# Mutating a nanobody against an Acb2/Tad1 hairpin protein

A phenylalanine near the end of a helix is the standout residue of this site, which otherwise mixes charged side chains with small glycines and alanines. The target is an Acb2/Tad1 hairpin domain-containing protein from Pseudomonadota, possibly just one domain of it. All structures and binding effects here come from computation, not experiment.

Target: MKEQHAKIKGYRDLSADEIALMNEGKDLAQKVGEFVGKLEAAEFAKSNLEVPDKRWLAIGKTDLQKGFMAVIRSIAKPTTF

Starting nanobody: QVQLVESGGGLVQPGGRLRLSCAASGFTIKYRYLQWYRQSPGTERELVAAIFGSDGTTDYGDSVKGRFTISRDNAKTTVYLEMNSLKPEDTATYYCSAKGFFGQYWGRGTQVTVSS

This is the structural model for those sequences.
């Protein structure tokens, strides 16, 4: 696989192993997102859970999203900002 | 490209049944909150049924509980809505949605009309 897109767009060619790691990270993030989603759905779901504190949940969701994006980006080692 | 495509809508008489399908492509549905919404002209979009892709836990709005059944097939990446005992009030455009951790995808909708 040639690196044409990496040089033009701040990309580099990713190895098959790097792609697999990025996909693993995305799968883990989706699993974490399912847990967050169950908390977000508590009112509609008629769950036995009390409705979680919406402010803390929103903070936690955003921090987890940013954390996963940063960790997955670290595998790609982008050449630009 | 990520895509959700609904099908199975149509015109039915009151008391009738329809089965909606929503085929997902470009992503897995396993850990997503899969939803059917509906919207009539002049109203806000209403969540009517939802299922978690991993464990299959389902939830329904009060107006459809007992009449509608949501399901999914993770291998076919497809979400279904079985609609029984249809009423004129169920007339709407039905939208499939897949909510994941980084965003929510929407289909274009399929029309369901319940009329004599």
């Amino acid at each position: 696989m040639k690196e044409q897109h990496a040089k033009i767009k701040g990309y580099r060619d990713l190895s098959a192993d790097e792609i697999a790691l990025m996909n693993e990270g995305k799968d883990l993030a989706q699993k974490v997102g399912e847990f967050v989603g169950k908390l977000e759905a508590a009112e509609f779901a008629k769950s036995n859970l009390e409705v979680p504190d919406k402010r803390w949940l929103a903070i936690g969701k955003t921090d987890l999203q940013k954390g996963f994006m940063a960790v997955i980006r670290s595998i790609a080692k982008p050449t630009t900002f | 490209q990520v895509q959700l495509v609904e099908s199975g809508g149509g015109l039915v008489q009151p008391g009738g049944r329809l089965r909606l399908s929503c085929a997902a492509s470009g992503f897995t549905i396993k850990y997503r909150y899969l939803q059917w919404y509906r919207q009539s002209p002049g109203t806000e979009r209403e969540l009517v049924a939802a299922i978690f892709g991993s464990d299959g836990t389902t939830d329904y709005g009060d107006s459809v509980k007992g009449r509608f059944t949501i399901s999914r097939d993770n291998a076919k990446t497809t979400v279904y809505l079985e609609m029984n005992s249809l009423k004129p009030e169920d007339t709407a455009t039905y939208y499939c949605s897949a909510k994941g951790f980084f965003g929510q995808y929407w289909g274009r909708g399929t029309q369901v009309t319940v009329s004599s």

Numbering is sequential along each chain, not an antibody scheme. Mutations are always in the nanobody, and each step is compared with the working design, the best so far.

## Step 1

F52W and D55N change CDR2, where Phe52 lies against target Gly37 and Lys38, and Asp55 forms a salt bridge with that lysine. F102I replaces a CDR3 ring touching target Ala29, Gln65 and Met69.

Predicted binding after these mutations is weaker, with no reliable pose. Losing the charge pair may contribute, but the effects can't be separated.

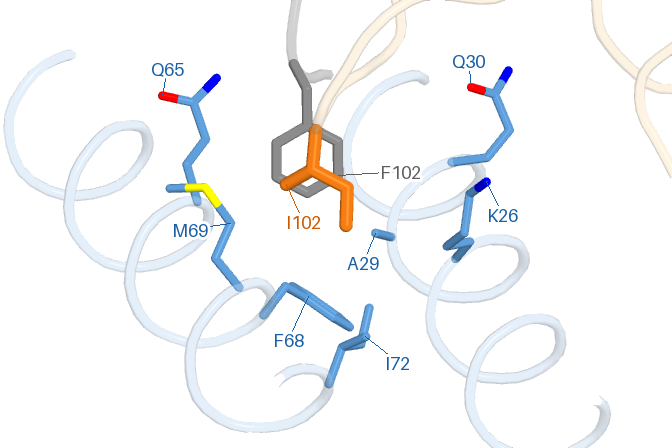
F102I near target Ala29, Gln65 and Met69, with the old side chain gray, the new one orange and target residues blue. The close-ups each come from a single predicted structure, whose polar contacts are dashed; a bond that most other predictions lack is treated as absent in the text.

## Step 2

G53T adds a side chain to a CDR2 position with no steady target contact.

Judged against the working design, the variant's predicted hold is looser, and its placement is uncertain. The loop may need glycine's backbone freedom.

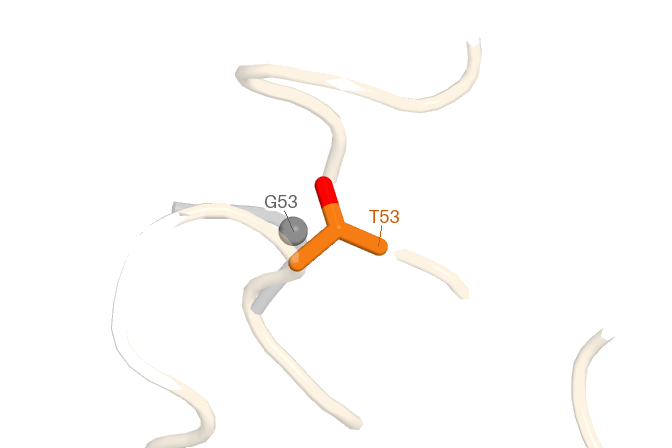
G53T, with no target residue close enough to draw.

## Step 3

Y31E, F52R and D59Q replace residues resting on the target's Gln30 and Lys31, Gly37 and Lys38, and Phe44 and Ala45, respectively.

For this trio, the model expects binding to fall sharply and finds no convincing pose. Trading two aromatic rings for charges plausibly costs packing.

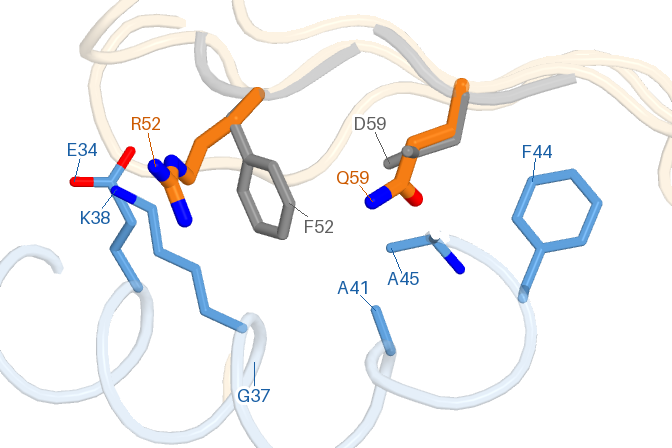
F52R and D59Q laid onto the earlier pose, near target Gly37, Lys38, Phe44 and Ala45.

## Step 4

R32V shortens a CDR1 residue that only grazes target Gln30.

Following R32V, the nanobody is predicted to bind much more weakly, without a settled pose. So slight a contact doesn't explain the drop.

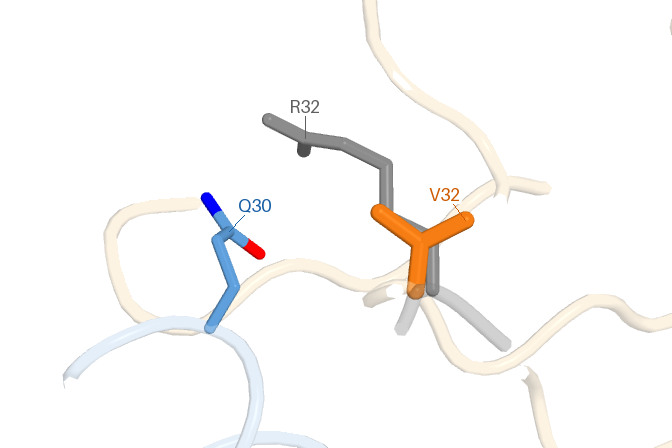
R32V beside target Gln30.

## Step 5

Y31L and Y33R remove CDR1 rings touching target Gln30 and Lys31, and Ala41, respectively. F101W enlarges CDR3's Phe101, which sits among target Ala29, Val32, Gly33, Val36, Leu64 and Gln65.

As a result, much predicted affinity is lost, along with any dependable pose. Tryptophan may overfill that pocket, though either CDR1 mutation could be responsible.

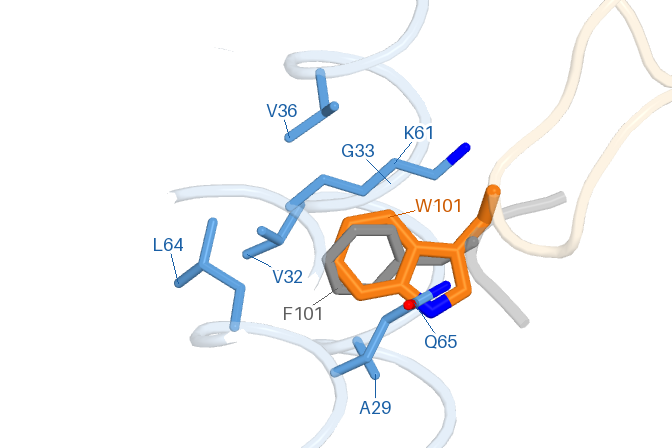
F101W among target Val32, Gly33, Val36 and Leu64.

## Step 6

F52L, D55F and F102L revisit the residues covering target Gly37 and Lys38, pairing with Lys38, and touching Ala29, Gln65 and Met69.

Modelled binding is far weaker, and no pose is trustworthy. As in step 1, both phenylalanines and the salt bridge go together, so the cause stays open.

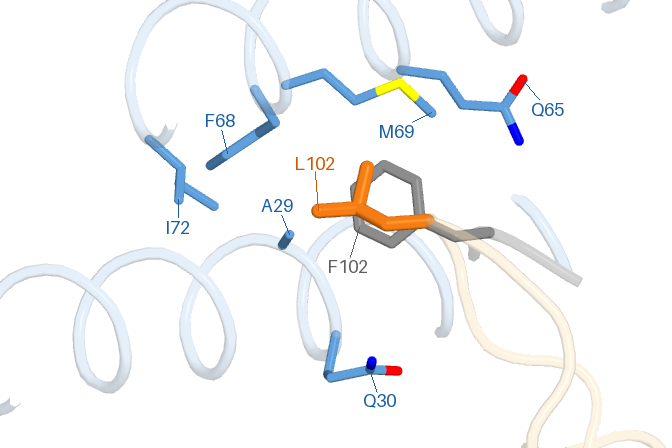
F102L near target Ala29, Gln65 and Met69.

## Step 7

Y31R alone replaces the ring lying on target Gln30 and Lys31.

Against the working design, the computed hold is much looser, with no clear pose. Glutamate and leucine also appear here in losing variants, suggesting that the ring's flat surface matters.

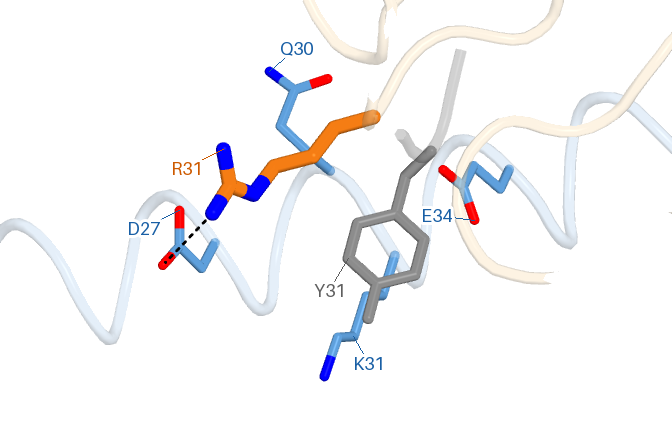
Y31R near target Asp27, Gln30, Lys31 and Glu34.

## Step 8

K30H and A50Y alter residues that just brush target Glu34 and Phe44, respectively. F102Q puts a polar group where the ring meets target Ala29, Gln65 and Met69.

The model expects binding to fall steeply and can't place the nanobody confidently. Crowding at 50 or lost hydrophobic contact at 102 could each contribute.

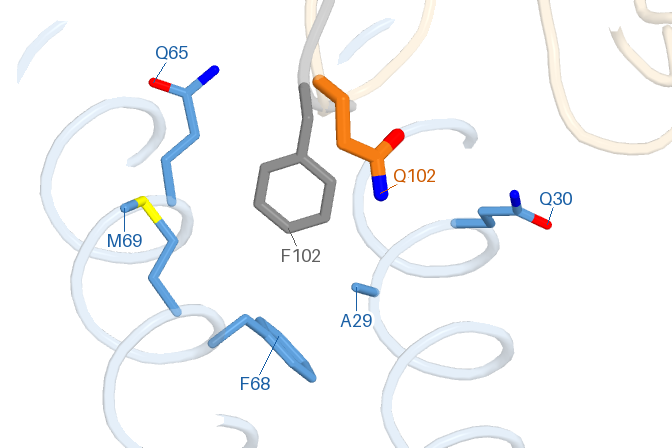
F102Q near target Ala29, Gln65 and Met69.

## Step 9

G103N changes a CDR3 glycine that has no lasting target contact.

Following G103N, the nanobody is predicted to bind more strongly, and this becomes the working design. Asn103 makes no steady contact either, so the interface doesn't explain the gain. It may restrain the loop carrying Phe101 and Phe102.

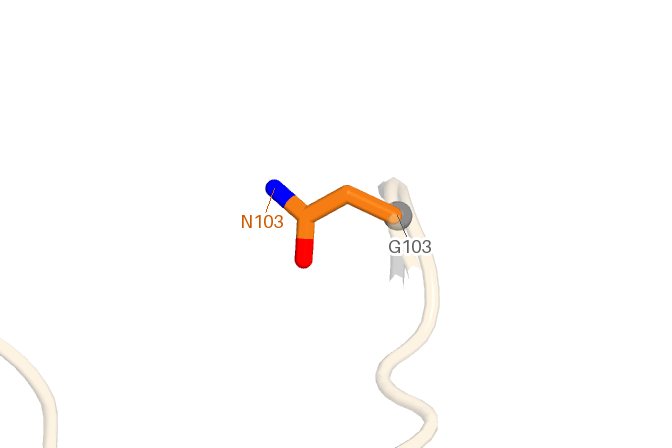
G103N, with no target residue near enough to show.

## Step 10

I29Y and G53T change residues without steady target contacts. F101L shrinks the ring in the pocket by target Val32, Val36 and Leu64.

Predicted affinity is lost by a wide margin, and the pose is unresolved. G53T already hurts alone, so this says little about leucine.

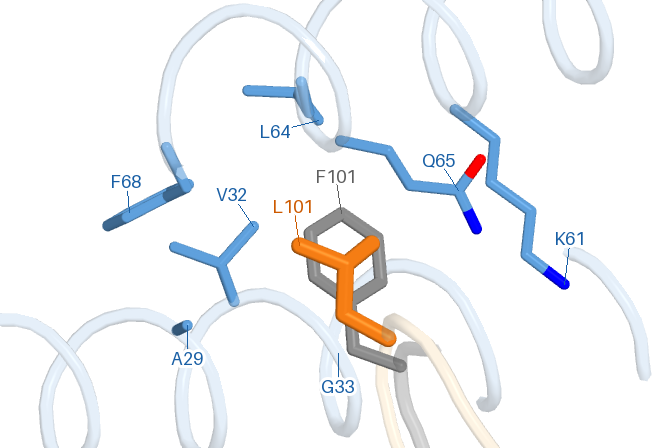
F101L among target Val32, Gly33, Leu64 and Phe68.

## Step 11

F52Y adds a hydroxyl to the ring over target Gly37 and Lys38.

Predicted binding after F52Y is much weaker, with no credible pose. Every replacement tried here belongs to a losing variant, which suggests a close fit for phenylalanine, though only tyrosine is tested alone.

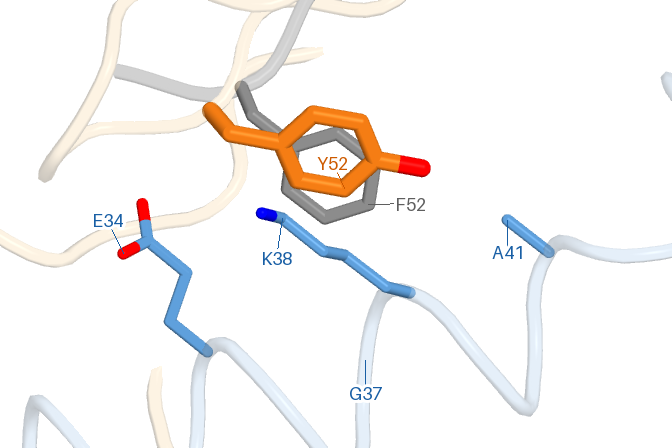
F52Y near target Glu34, Gly37, Lys38 and Ala41.

## Step 12

I29Y and R32V alter CDR1 residues now lacking steady contacts, while F101L again replaces the pocket ring.

The variant's modelled hold is looser than the working design's. Tyr29 reaches target Gln30, and Leu101 gains target Phe68 but gives up Val32 and Val36. Nanobody Tyr31 and Gly53 gain backbone hydrogen bonds, but Asp55 loses its salt bridge to target Lys38. The new contacts apparently don't cover the losses.

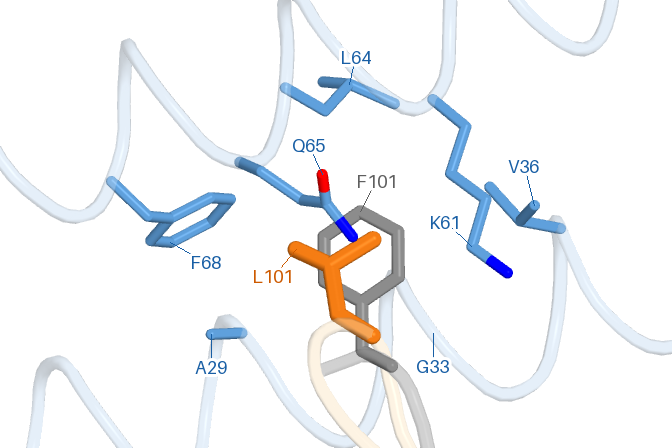
F101L among target Ala29, Gly33, Leu64 and Phe68.

## Step 13

G53T, at the contact-free glycine, and F101L, in the pocket, are joined by K99A. CDR3's Lys99 forms a salt bridge with target Glu40 but also sits near the like-charged Lys61.

For this combination, the model expects binding to fall. The pose shifts: Thr53 makes a backbone hydrogen bond to target Glu34, Leu101 reaches Phe68, and Ala99 only skims Gln30. The missing salt bridge or a constrained CDR2 may outweigh the gains.

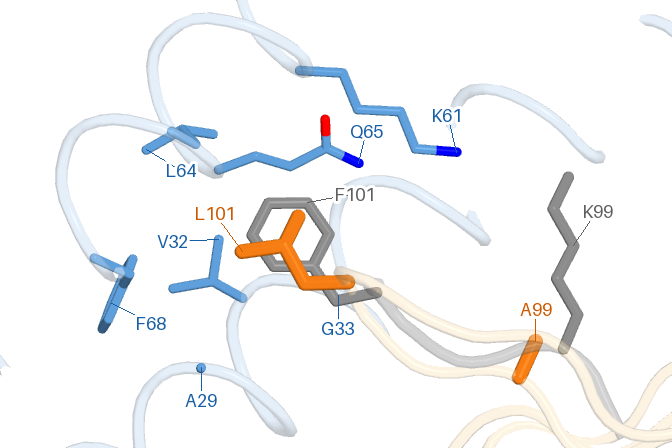
F101L and K99A near target Lys61, Leu64, Gln65 and Phe68.

## Step 14

G53T returns alone, now alongside Asn103, replacing a glycine still without steady contact.

Following it, the nanobody is predicted to bind far more weakly. Thr53 merely grazes target Glu34, and Phe101 gains a backbone hydrogen bond to target Gln30. Neither explains the loss, which again hints at loop geometry.

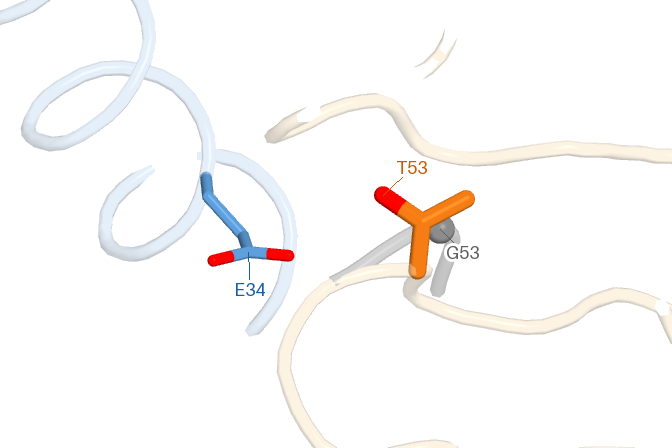
G53T beside target Glu34.

## Step 15

K99A alone removes the lysine between target Glu40 and Lys61.

Much computed affinity is lost, and no firm pose emerges. With the rest of this loop unchanged, the salt bridge seems worth more than relief from the nearby positive charge.

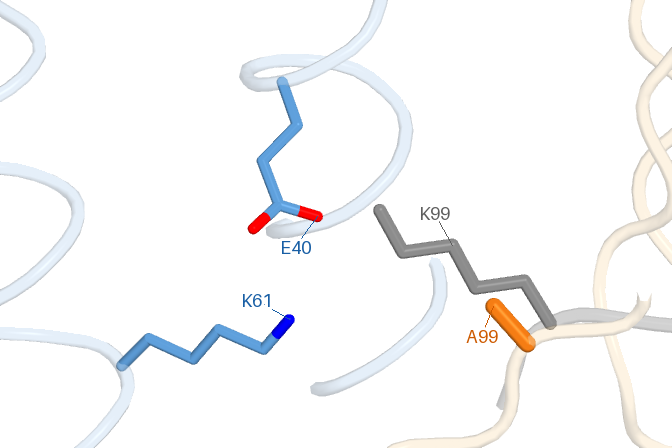
K99A near target Glu40 and Lys61.

## Step 16

K99A, G100D and F101L rewrite consecutive CDR3 residues: the partner of target Glu40, a glycine brushing Gln30, and the pocket ring.

Predicted binding is far stronger, and this becomes the working design. The pose shifts. Leu101 contacts target Gly33, Leu64, Gln65 and Phe68, keeping the backbone hydrogen bond to Gln65. Nanobody Tyr31 trades target Lys31 for Lys26, and Tyr33 leaves Ala41 while gaining Gly33 and Glu34.

Neither Ala99 nor Asp100 touches the target steadily. The three mutations probably cooperate to reseat the loop, since K99A and F101L otherwise occur only in losing variants.

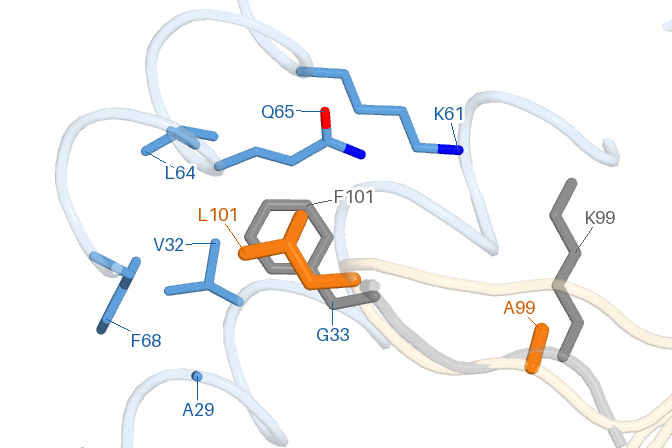
F101L and K99A near target Gly33, Lys61, Leu64 and Phe68.

## Step 17

Q35H changes a residue at the end of CDR1 that lightly touches target Gly37 and Ala41.

Judged against the working design, the predicted hold is much looser, with no assured pose. A rigid ring may fit poorly where the helix comes this close.

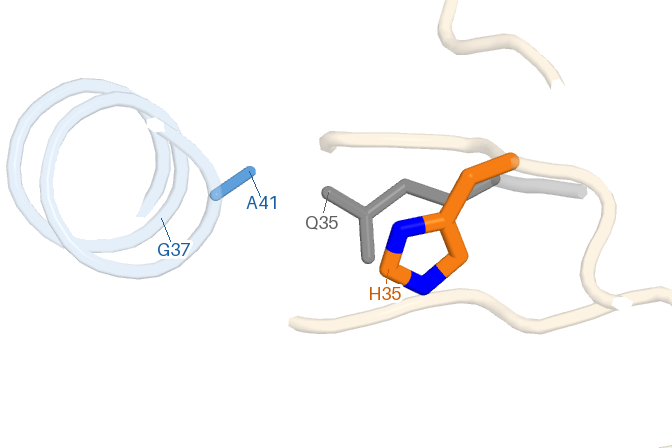
Q35H near target Gly37 and Ala41.

## Step 18

K30R alters a residue grazing target Gln30. D100G and N103F replace two CDR3 residues without steady contacts.

The model expects binding to fall sharply. Gly100 skims target Gln30 and Gly33, while Arg30 and Phe103 make no steady contact. Nanobody Tyr31 slips from target Lys26 back to Lys31. Framework Glu46 loses its salt bridge to target Lys46, though Asp59 gains one to Lys38. This fits a loop-shaping role for Asp100 and Asn103 without isolating either.

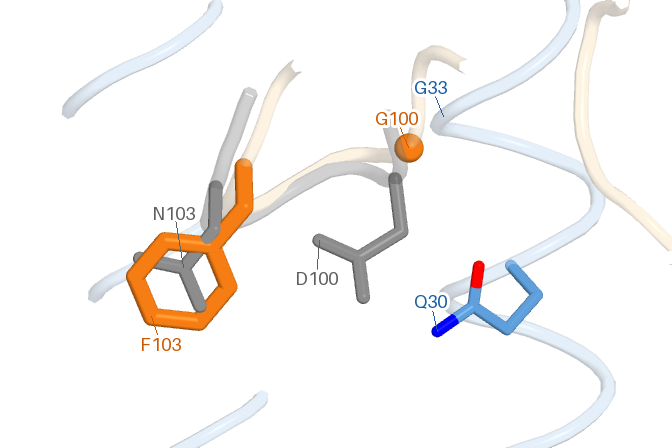
D100G and N103F, with target Gln30 and Gly33.

## Step 19

S54Y enlarges a CDR2 serine that touches target Gln30 and hydrogen-bonds to Glu34 through both backbone and side chain.

Following S54Y, the nanobody is predicted to bind much more weakly, and its position is uncertain. Tyrosine probably can't put its hydroxyl where serine does.

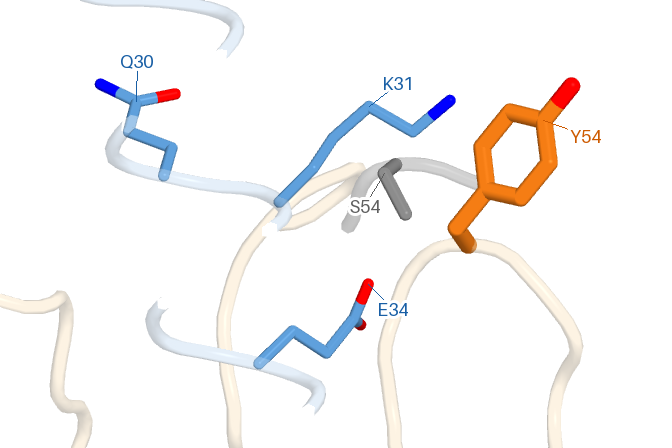
S54Y near target Gln30, Lys31 and Glu34.

## What this target wants

The best design comes from step 16 and carries K99A, G100D, F101L and G103N. It is predicted to bind far better than the start, with a moderately confident interface.

Final nanobody: QVQLVESGGGLVQPGGRLRLSCAASGFTIKYRYLQWYRQSPGTERELVAAIFGSDGTTDYGDSVKGRFTISRDNAKTTVYLEMNSLKPEDTATYYCSAADLFNQYWGRGTQVTVSS

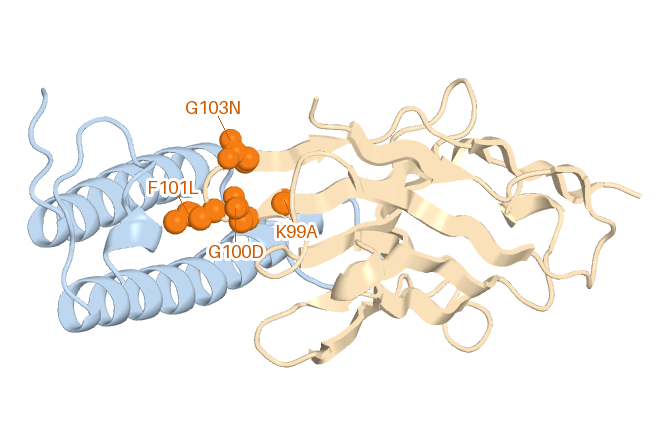
The final complex, target pale blue and nanobody pale orange, with side chains that differ from the start as orange spheres.

The predictions favor hydrophobic side chains at the CDR3 tip: Leu101 against target Gly33, Leu64 and Phe68, and Phe102 against Gln65 and Met69. Leucine wins only alongside Ala99 and Asp100, which, like Asn103, seem to act through loop shape.

Along the target helix from Lys26 to Lys38, they favor aromatic rings at nanobody 31, 33 and 52, with small Gly53 and Ser54 hydrogen-bonding to target Glu34. The framework contributes too, though its final contacts go untested: Tyr37, Arg45 and Leu47 surround target Phe44, and Glu46 pairs with target Lys46.

The predictions argue against extra bulk at 52, 53 or 54, histidine at 35, arginine at 31, valine at 32, and removing Lys99 without reworking its neighbors.